The starting design is a 63-residue minibinder of three helices, set against a DUF2190 family protein from Glutamicibacter.

Target sequence: MANLATLPTRYPDDKPWFDLKDYLAPGLVPRFTGACAAQADGNTIKYAVRILIPAGFVPVSAGGGWVIMQDLPSELRVGAAIVGVAAYNIALTQVVADTAGRILIPTRTGQNPANETEIGFMLTGWRKG

Starting binder sequence: SELVELYIQTLRQNLDWMRQNPDPEYLRIMIRFFEIEYKKIRYPRVRRVIRRILRVLRRLLRQ

Backbone model:
């Protein structure tokens, strides 16, 4: 059974992707069903996330930024922090996945979006082992 | 800018990944993701890349 480091995969089921909706920070809403997804293969993890921040809602802040995802299970975490790009409505900003199971937009703290805000990003990283 | 270049690189890498690991349900999710992105994003270079990605993903879904 164990042909590669004791397991054939870290998620030995038939699902080629994982729904991350339960790991959204409080008050954030998936843009559509499946809009918060991860795909893992071997040592690689890829996130694809698109969410809405309701008008007037103040996202949770931590680590110097808005928290988008938190409490990701260890098997869906990056092993080293990675910085990528998020769409913030019509503009672009930075997004970070840390090794503690969070995904953050570090350029936004304490700000309150007056209008509904859409955040979208993809990140690729090395899985936590 | 640097963000635009990095984003385009990210889009290309993700397309390559989806070509290697096609899954119909995930392809449908990503098509919806990029359709929404295309409507929102105002950078012409990014829009052109997204149009190409959508064409490829739709073709993969039909296989």
């Amino acid at each position: 059974m164990a042909n590669l480091a004791t397991l054939p995969t870290r998620y030995p089921d038939d699902k080629p992707w994982f729904d991350l909706k339960d790991y959204l920070a409080p008050g954030l809403v998936p843009r559509f069903t499946g809009a918060c997804a991860a795909q893992a293969d071997g040592n690689t993890i890829k996130y694809a996330v698109r969410i809405l921040i309701p008008a007037g809602f103040v996202p949770v802040s931590a680590g110097g930024g808005w928290v988008i995802m938190q409490d990701l299970p260890s098997e869906l975490r990056v092993g080293a922090a990675i910085v990528g790009v998020a769409a913030y409505n019509i503009a672009l900003t930075q997004v970070v996945a840390d090794t503690a199971g969070r995904i953050l937009i570090p350029t936004r703290t304490g700000q309150n979006p007056a209008n509904e805000t859409e955040i979208g990003f993809m990140l690729t990283g090395w899985r936590k082992g | 800018s640097e963000l635009v270049e990095l984003y385009i690189q990210t889009l290309r890498q993700n397309l390559d990944w989806m070509r290697q690991n096609p899954d119909p349900e995930y392809l449908r999710i990503m098509i919806r993701f990029f359709e929404i992105e295309y409507k929102k994003i105002r950078y012409p270079r990014v829009r052109r890349v997204i149009r190409r990605i959508l064409r490829v993903l739709r073709r993969l879904l039909r296989q």

Its first two helices form most of the interface. Helix 1 lies along the target's Val85, Leu92 and Met122 and reaches its Gln39. Helix 2 runs from the target's Trp17 past Phe32 and Arg50 to Glu118, and the following loop touches the target's Ile90 and Leu92. All structures and binding outcomes here are computed, and none has been measured in the lab. Each step changes the binder and is compared with the incumbent, the best design so far.

Step 1 changes isoleucine 36 to glutamate and glutamate 37 to aspartate. In helix 2, Ile36 packs against the target's Arg31, Phe32 and Arg50, while Glu37 forms a salt bridge to that Arg50. With both changes introduced, predicted affinity falls sharply. No reliable pose emerges. A carboxylate at 36 may be a poor substitute for nonpolar packing, even beside arginines.

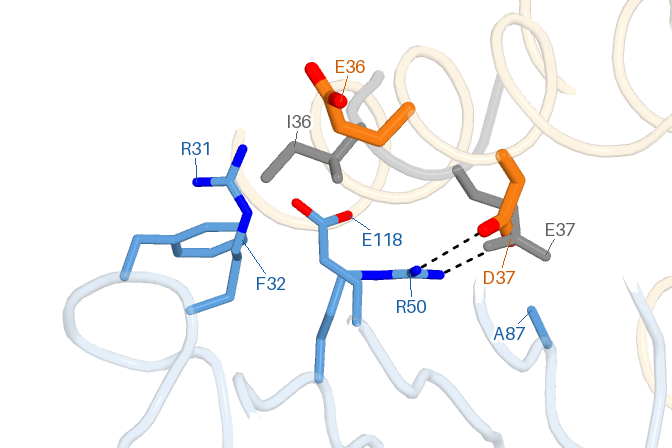
Isoleucine 36 to glutamate and glutamate 37 to aspartate, with old side chains gray, new ones orange, and target residues including Arg31, Phe32 and Arg50 blue. Each close-up shows one of several predicted models, with close polar atoms joined by dashes; the text follows the consensus of the predictions, so the two can differ.

Step 2 changes tryptophan 17 to asparagine and aspartate 23 to valine. The binder's Trp17, in helix 1, hydrogen-bonds to the target's Gln39 and covers Asp41, Thr44 and Lys46; Asp23, in the first loop, touches the target's Pro16. The pair is predicted to be strongly affinity-reducing. The binder's placement becomes uncertain, plausibly because asparagine cannot replace the broad indole surface.

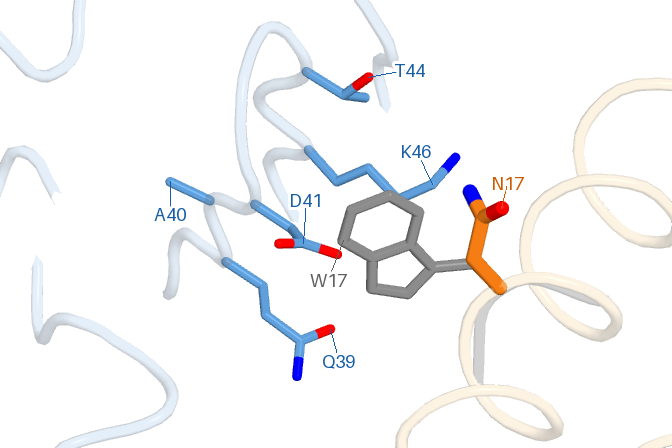
Tryptophan 17 to asparagine, overlaid on the incumbent's pose beside target Gln39, Asp41, Thr44 and Lys46.

Step 3 changes glutamate 25 to glutamine and isoleucine 36 to aspartate. Glu25, early in helix 2, rests on the target's Trp17, and Ile36 on its Arg31, Phe32 and Arg50. Swapped into the incumbent, these changes severely impair modelled binding. The model cannot dock the variant with confidence. As in step 1, suspicion falls on an acid at 36, and aspartate is also a poor helix former.

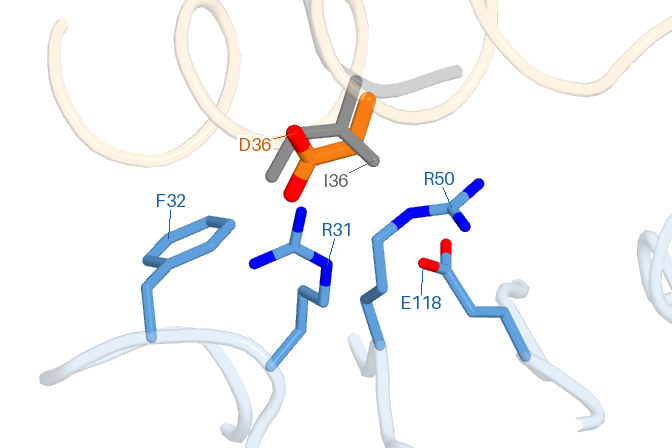
Isoleucine 36 to aspartate near target Arg31, Phe32, Arg50 and Glu118.

Step 4 changes tyrosine 7, asparagine 14 and tyrosine 26 all to leucine. In helix 1, Tyr7 contacts the target's Val85 and Leu92, and Asn14 its Met122; Tyr26, in helix 2, contacts its Trp17 and Gln39. In this model, the changes appear to leave the binder far worse at binding. There is no dependable pose to inspect, but leucine may lack the reach and flat face of the tyrosines.

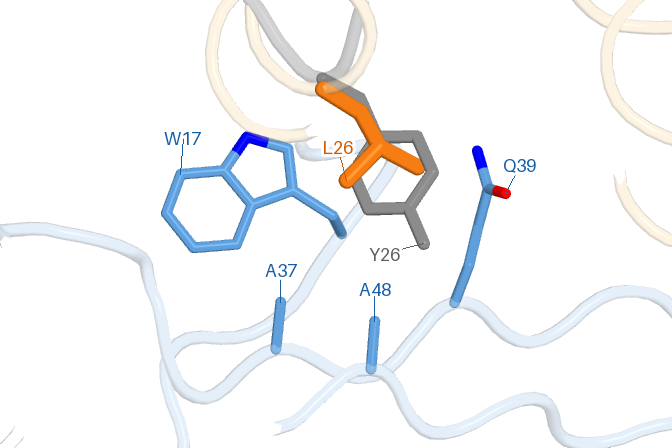
Tyrosine 26 to leucine, superimposed on the incumbent's pose near target Trp17 and Gln39.

Step 5 changes glutamate 25 to asparagine and tyrosine 26 to phenylalanine. Both original residues lean on the target's Trp17, and Tyr26 also reaches its Gln39. With these introduced, computed affinity drops steeply. Asn25 makes no lasting contact, and Phe26 keeps only the target's Trp17. The binder's Asn14 gains a hydrogen bond to the target's Lys46, but that apparently does not offset a shorter side chain at 25 and a missing hydroxyl at 26.

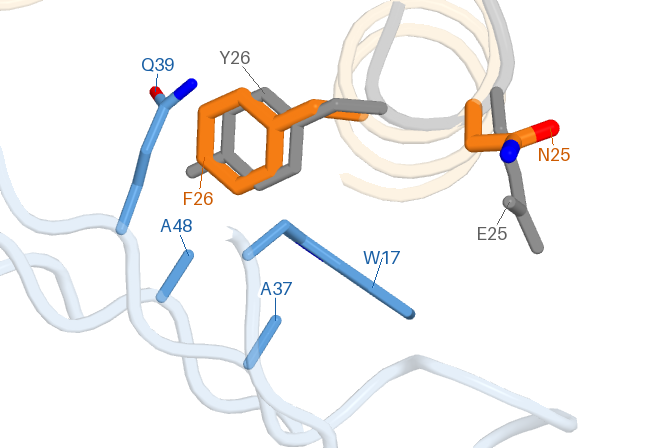
Glutamate 25 to asparagine and tyrosine 26 to phenylalanine beside target Trp17 and Gln39.

Step 6 changes isoleucine 29 to valine, phenylalanine 34 to leucine and lysine 40 to tyrosine, all in helix 2. Ile29 meets the target's Trp17 and Gly34, Phe34 its Met122, and Lys40 its Glu118. The prediction classes the set as heavily affinity-reducing. No convincing complex forms. Smaller hydrophobic groups and the loss of a positive charge near a target acid could each contribute.

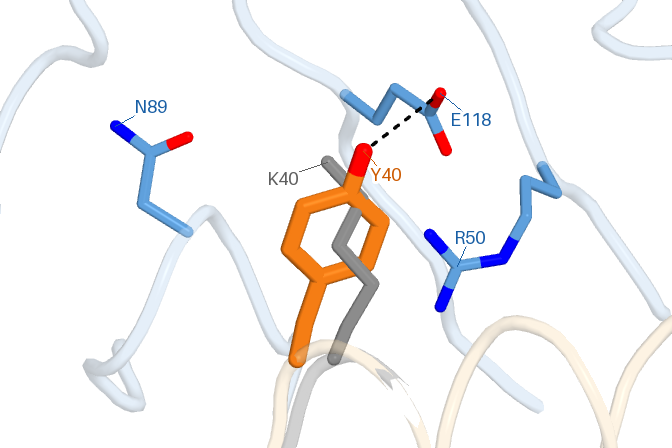
Lysine 40 to tyrosine near target Arg50, Asn89 and Glu118.

Step 7 changes isoleucine 29 to threonine, isoleucine 41 to threonine and tyrosine 43 to phenylalanine. Ile29 sits on the target's Trp17 and Gly34. In the loop after helix 2, Ile41 only grazes the target's Ala87, Ile90 and Leu92, while Tyr43 packs on that Leu92. Placed in the incumbent, the changes greatly impair predicted binding. The pose is unresolved; the threonines may give up nonpolar packing at the interface or within the binder.

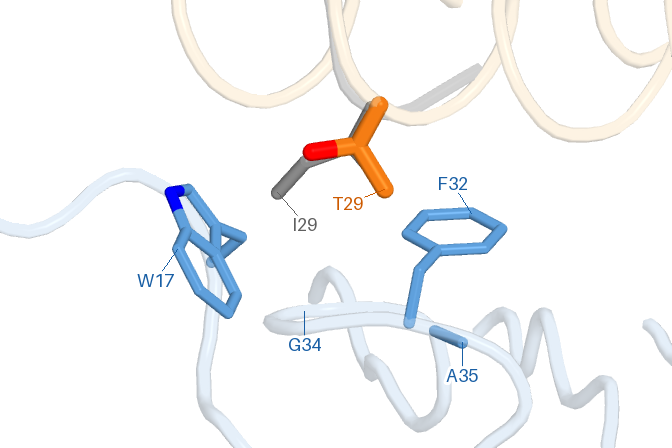
Isoleucine 29 to threonine, laid over the incumbent's pose by target Trp17, Phe32 and Gly34.

Step 8 changes glutamate 37 to aspartate, lysine 40 to arginine and isoleucine 50 to leucine. Glu37 pairs with the target's Arg50, Lys40 touches its Glu118, and Ile50, in helix 3, has no regular target contact. In this model, the binder appears better at binding, and all three changes pass into the new incumbent. Asp37 keeps the salt bridge, while Arg40 stays on the target's Glu118 and adds a hydrogen bond to its Asn89. Elsewhere, the binder's Trp17 loses its hydrogen bond to the target's Gln39. Arginine's reach and extra hydrogen-bond donors may explain the gain, though no change is isolated. Asp37 is evidently tolerated here, which points further toward position 36 in step 1.

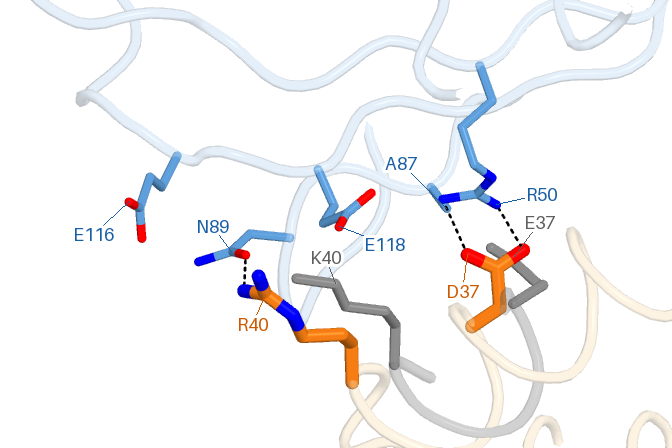
Glutamate 37 to aspartate and lysine 40 to arginine among target Arg50, Asn89, Glu116 and Glu118.

Step 9 changes isoleucine 36 to glutamine and arginine 42 to isoleucine. Ile36 now contacts the target's Arg31, Arg50 and Glu118, and the loop residue Arg42 lies against its Ile90, sharing a backbone hydrogen bond. With the pair introduced, expected affinity falls a long way. Ile42 preserves both interactions, but Gln36 retains only the target's Arg50, and the binder shifts position. Even an uncharged polar group seems ill suited to 36.

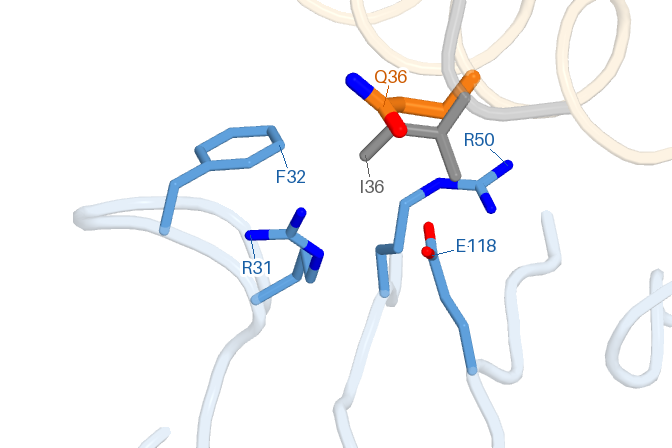
Isoleucine 36 to glutamine beside target Arg31, Arg50 and Glu118.

Step 10 changes leucine 6 to glutamine, isoleucine 36 to aspartate and aspartate 37 to glutamate. Leu6, in helix 1, touches the target's Val85, Ile36 its Arg31, Arg50 and Glu118, and Asp37 bridges to its Arg50. The combination is computed to be strongly affinity-reducing. The model settles on no trustworthy arrangement. Glu37 made the salt bridge in the starting design, so the polar replacements at 6 and 36 are likelier causes.

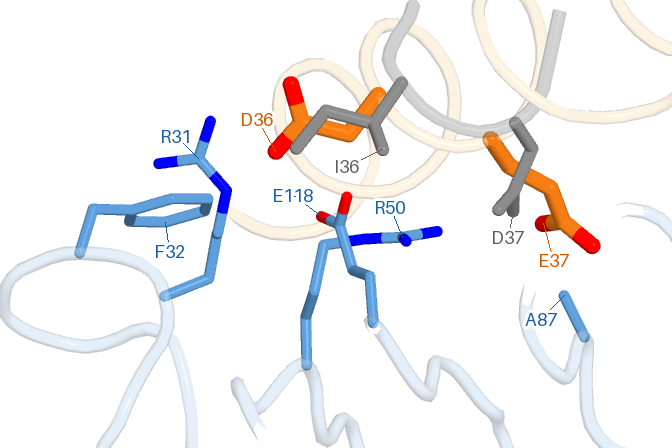
Isoleucine 36 to aspartate and aspartate 37 to glutamate near target Arg31, Arg50 and Glu118.

Step 11 changes arginine 32 to glutamine and tyrosine 43 to phenylalanine. The binder's Arg32, in helix 2, lies on the target's Phe32, and Tyr43 on its Ala91 and Leu92. Swapped in, these changes badly impair modelled binding. Both new residues keep those partners, although the binder's Phe33 slides from the target's Phe32 and Ala35 toward Gly120 and Phe121. The contacts alone do not explain so large a loss.

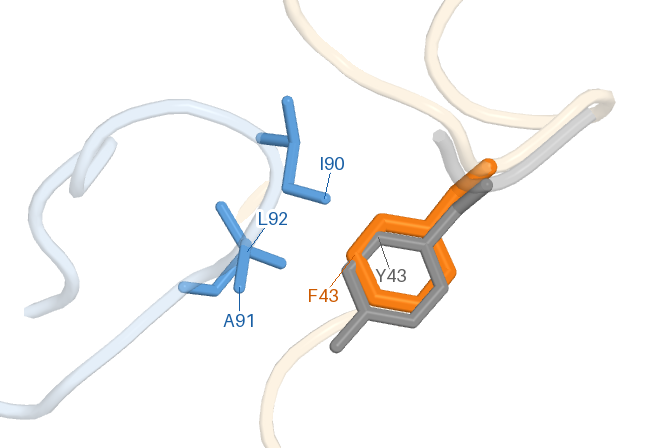
Tyrosine 43 to phenylalanine against target Ile90, Ala91 and Leu92.

Step 12 changes aspartate 23 to glutamate and glutamate 25 to glutamine. In the incumbent, Asp23 only brushes the target's Tyr11 and Trp17, and Glu25 its Pro8. The model suggests a binder better at binding, and both changes are carried forward. Glu23 hydrogen-bonds to the target's Trp17 and Gln39, despite lying near the like-charged Asp14. Gln25 packs against the target's Leu7, and the binder's Val4 picks up its Leu92. The extra length at 23 probably brings those polar partners within reach, while a neutral 25 may sit more easily by a leucine. Gln25 also appeared in step 3, which strengthens the case against Asp36 there.

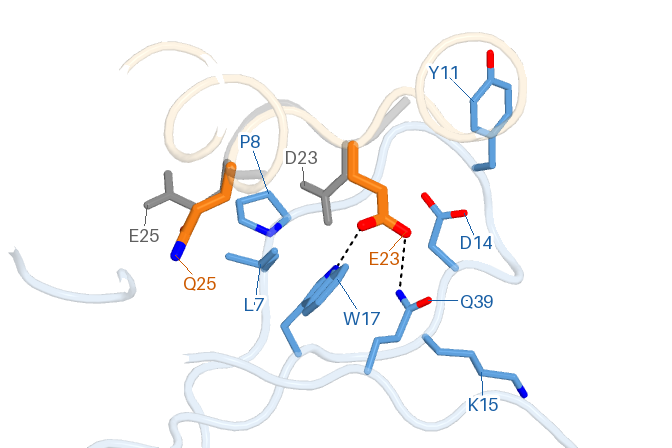
Aspartate 23 to glutamate and glutamate 25 to glutamine among target Leu7, Asp14, Trp17 and Gln39.

Step 13 changes valine 4 to glutamate, aspartate 37 to asparagine and tyrosine 43 to methionine. Val4 and Tyr43 both contact the target's Leu92, Tyr43 also its Ala91, and Asp37 pairs with its Arg50. With these introduced, predicted affinity plunges. No pose can be trusted. Asparagine cannot form the salt bridge, and glutamate puts a charge by a nonpolar patch, so either could be responsible, as could the lost ring.

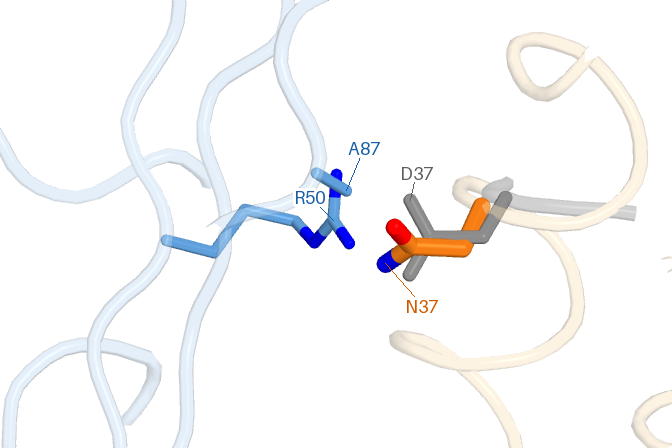
Aspartate 37 to asparagine, overlaid on the incumbent's pose near target Arg50 and Ala87.

Step 14 changes leucine 3 to phenylalanine, valine 4 to threonine and leucine 60 to threonine. Leu3 packs against the target's Val85 and Leu92, Val4 against its Leu92, and Leu60, in helix 3, makes no consistent target contact. The model marks the set as severely affinity-reducing. The docking is uncertain. Extra bulk and polarity may spoil the fit of helix 1, or Thr60 may weaken the binder's fold.

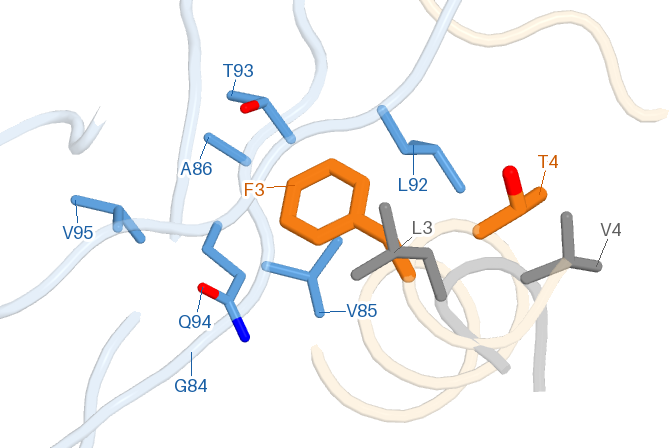
Leucine 3 to phenylalanine and valine 4 to threonine, placed on the incumbent's pose by target Val85, Leu92 and Thr93.

Step 15 changes threonine 10 to leucine and arginine 32 to tryptophan. Thr10, in helix 1, now hardly reaches the target's Met122, and Arg32 rests on its Phe32. Put into the incumbent, the changes sharply impair computed binding. Leu10 meets the target's Gly84 and Trp32 stays on its Phe32, but the binder's Val4, Phe33 and Ile36 lose the target's Leu92, Ala35 and Arg31, respectively. The larger side chains may disturb how the helices seat.

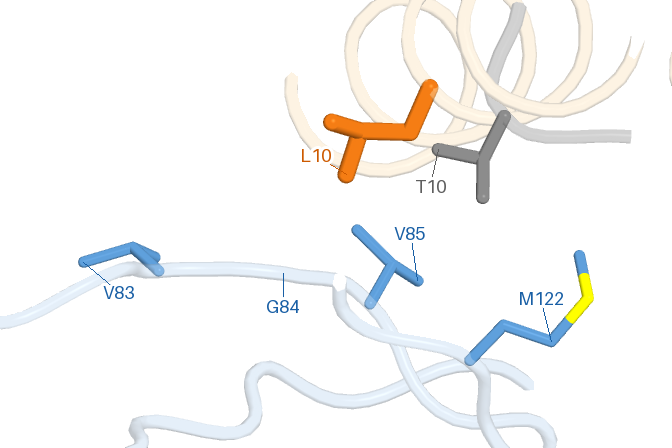
Threonine 10 to leucine near target Gly84, Val85 and Met122.

Step 16 changes glutamine 25 to phenylalanine, isoleucine 29 to tyrosine and glutamine 63 to aspartate. Gln25 contacts the target's Leu7, Ile29 its Phe32 and Gly34, and the terminal Gln63 skims its Arg10. In this model, the binder appears much worse at binding. Both rings keep the earlier partners, while Asp63 has no stable contact. The binder's Glu23 loses its hydrogen bond to the target's Gln39, and Phe33 leaves the target's Phe32, suggesting that the added bulk nudges helix 2 out of place.

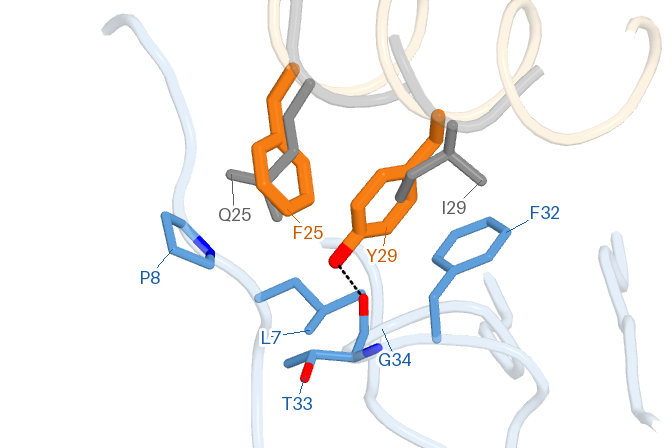
Glutamine 25 to phenylalanine and isoleucine 29 to tyrosine beside target Leu7, Phe32 and Gly34.

Step 17 changes arginine 40 to asparagine and arginine 42 to proline. Arg40 hydrogen-bonds to the target's Asn89 and the backbone of Glu116, and lies against Glu118; Arg42 shares a backbone hydrogen bond with the target's Ile90. With both introduced, predicted affinity falls, though less than in the other losses so far. Asn40 hydrogen-bonds to the target's Glu118 but gives up the other partners. Pro42 still touches the target's Ile90 without the backbone bond, consistent with proline having no amide hydrogen to donate.

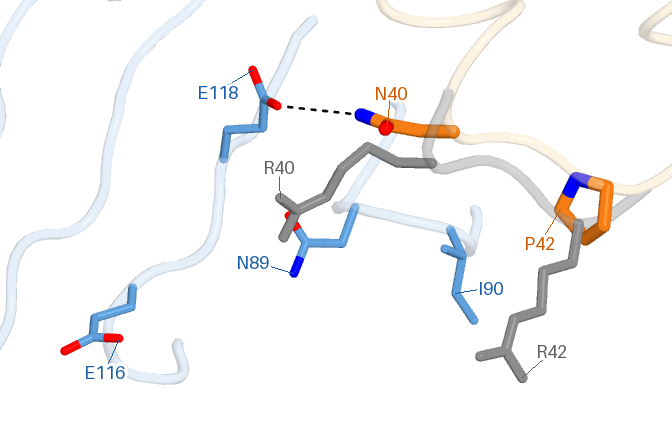
Arginine 40 to asparagine and arginine 42 to proline among target Asn89, Ile90, Glu116 and Glu118.

Step 18 changes arginine 32 to isoleucine and tyrosine 43 to methionine. Arg32 covers the target's Phe32, and Tyr43 its Ala91 and Leu92. The pair is predicted to be strongly affinity-reducing. Ile32 holds the target's Phe32, while Met43 keeps only its Leu92. Every replacement at 32 has preserved that contact yet fared poorly, so arginine's charge over the aromatic ring may matter, although each came with another change.

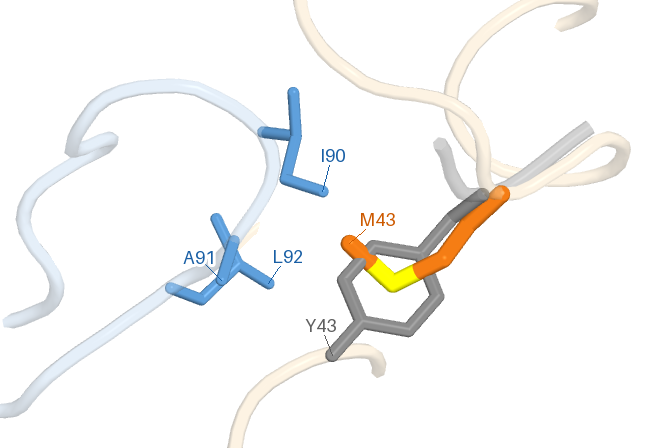
Tyrosine 43 to methionine against target Ile90, Ala91 and Leu92.

Step 19 changes glutamate 23 to leucine, phenylalanine 33 to leucine and isoleucine 36 to asparagine. Glu23 hydrogen-bonds to the target's Trp17 and Gln39. Phe33 nestles among the target's Phe32, Ala35, Ala48, Val49 and Arg50, with a backbone hydrogen bond to the last, and Ile36 contacts its Arg31, Arg50 and Glu118. Swapped into the incumbent, the changes greatly impair expected binding. The model finds no credible placement, probably because polar bonding, a central ring and nonpolar packing are all given up together.

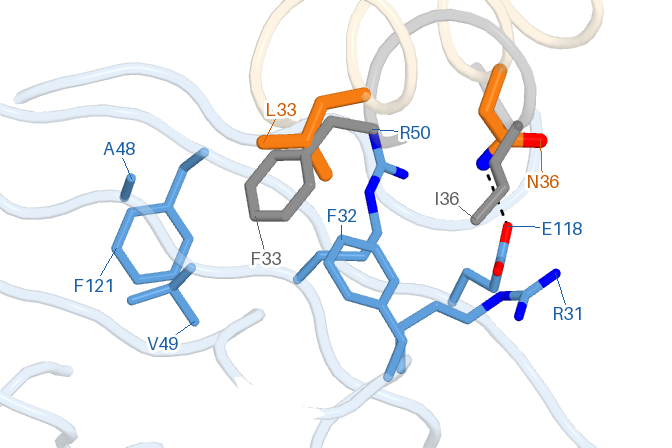
Phenylalanine 33 to leucine and isoleucine 36 to asparagine near target Arg31, Phe32, Ala48, Val49 and Arg50.

The best design overall is the incumbent from step 12, which carries Glu23, Gln25, Asp37, Arg40 and Leu50. It is predicted to bind far better than the starting design, and its interface is modelled with confidence.

Final binder sequence: SELVELYIQTLRQNLDWMRQNPEPQYLRIMIRFFEIDYKRIRYPRVRRVLRRILRVLRRLLRQ

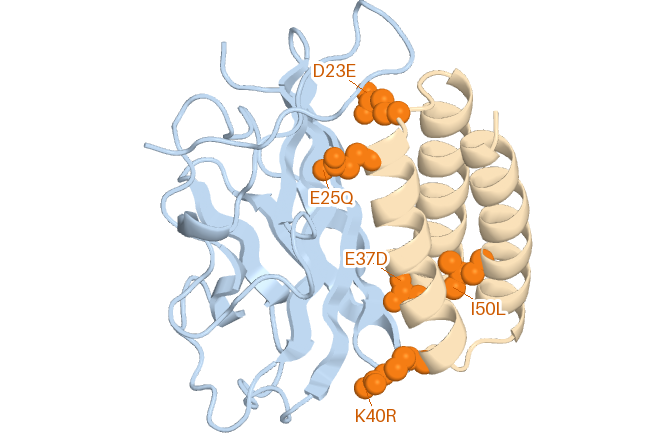
The whole final complex, with the target pale blue, the binder pale orange and side chains that differ from the start as orange spheres.

Since every step combined changes, the advice for any single position is an inference. The predictions favor a nonpolar center on helix 2: an aromatic Phe33 against the target's Ala48 to Arg50, Met30 and Phe34 on its Met122, and isoleucines at 29 and 36. They also favor covering the target's Val85 and Leu92 patch with the binder's Leu3, Val4, Leu6, Tyr7 and Tyr43, and keeping the binder's Trp17 and Tyr26 rings by the target's Trp17.

Around that packing, the predictions favor an acid at 37 for the target's Arg50, arginine at 40 for its Asn89, Glu116 and Glu118, and arginine at 32 over its Phe32. Glutamate at 23 reaches the target's Trp17 and Gln39, glutamine at 25 suits its Leu7, and position 42 should keep a backbone able to bond with its Ile90. The clearest thing to avoid is a polar or acidic residue at 36. The predictions also discourage neutralizing 37, putting proline at 42, trimming the interface's aromatic side chains, and adding bulky rings at 3, 25, 29 or 32.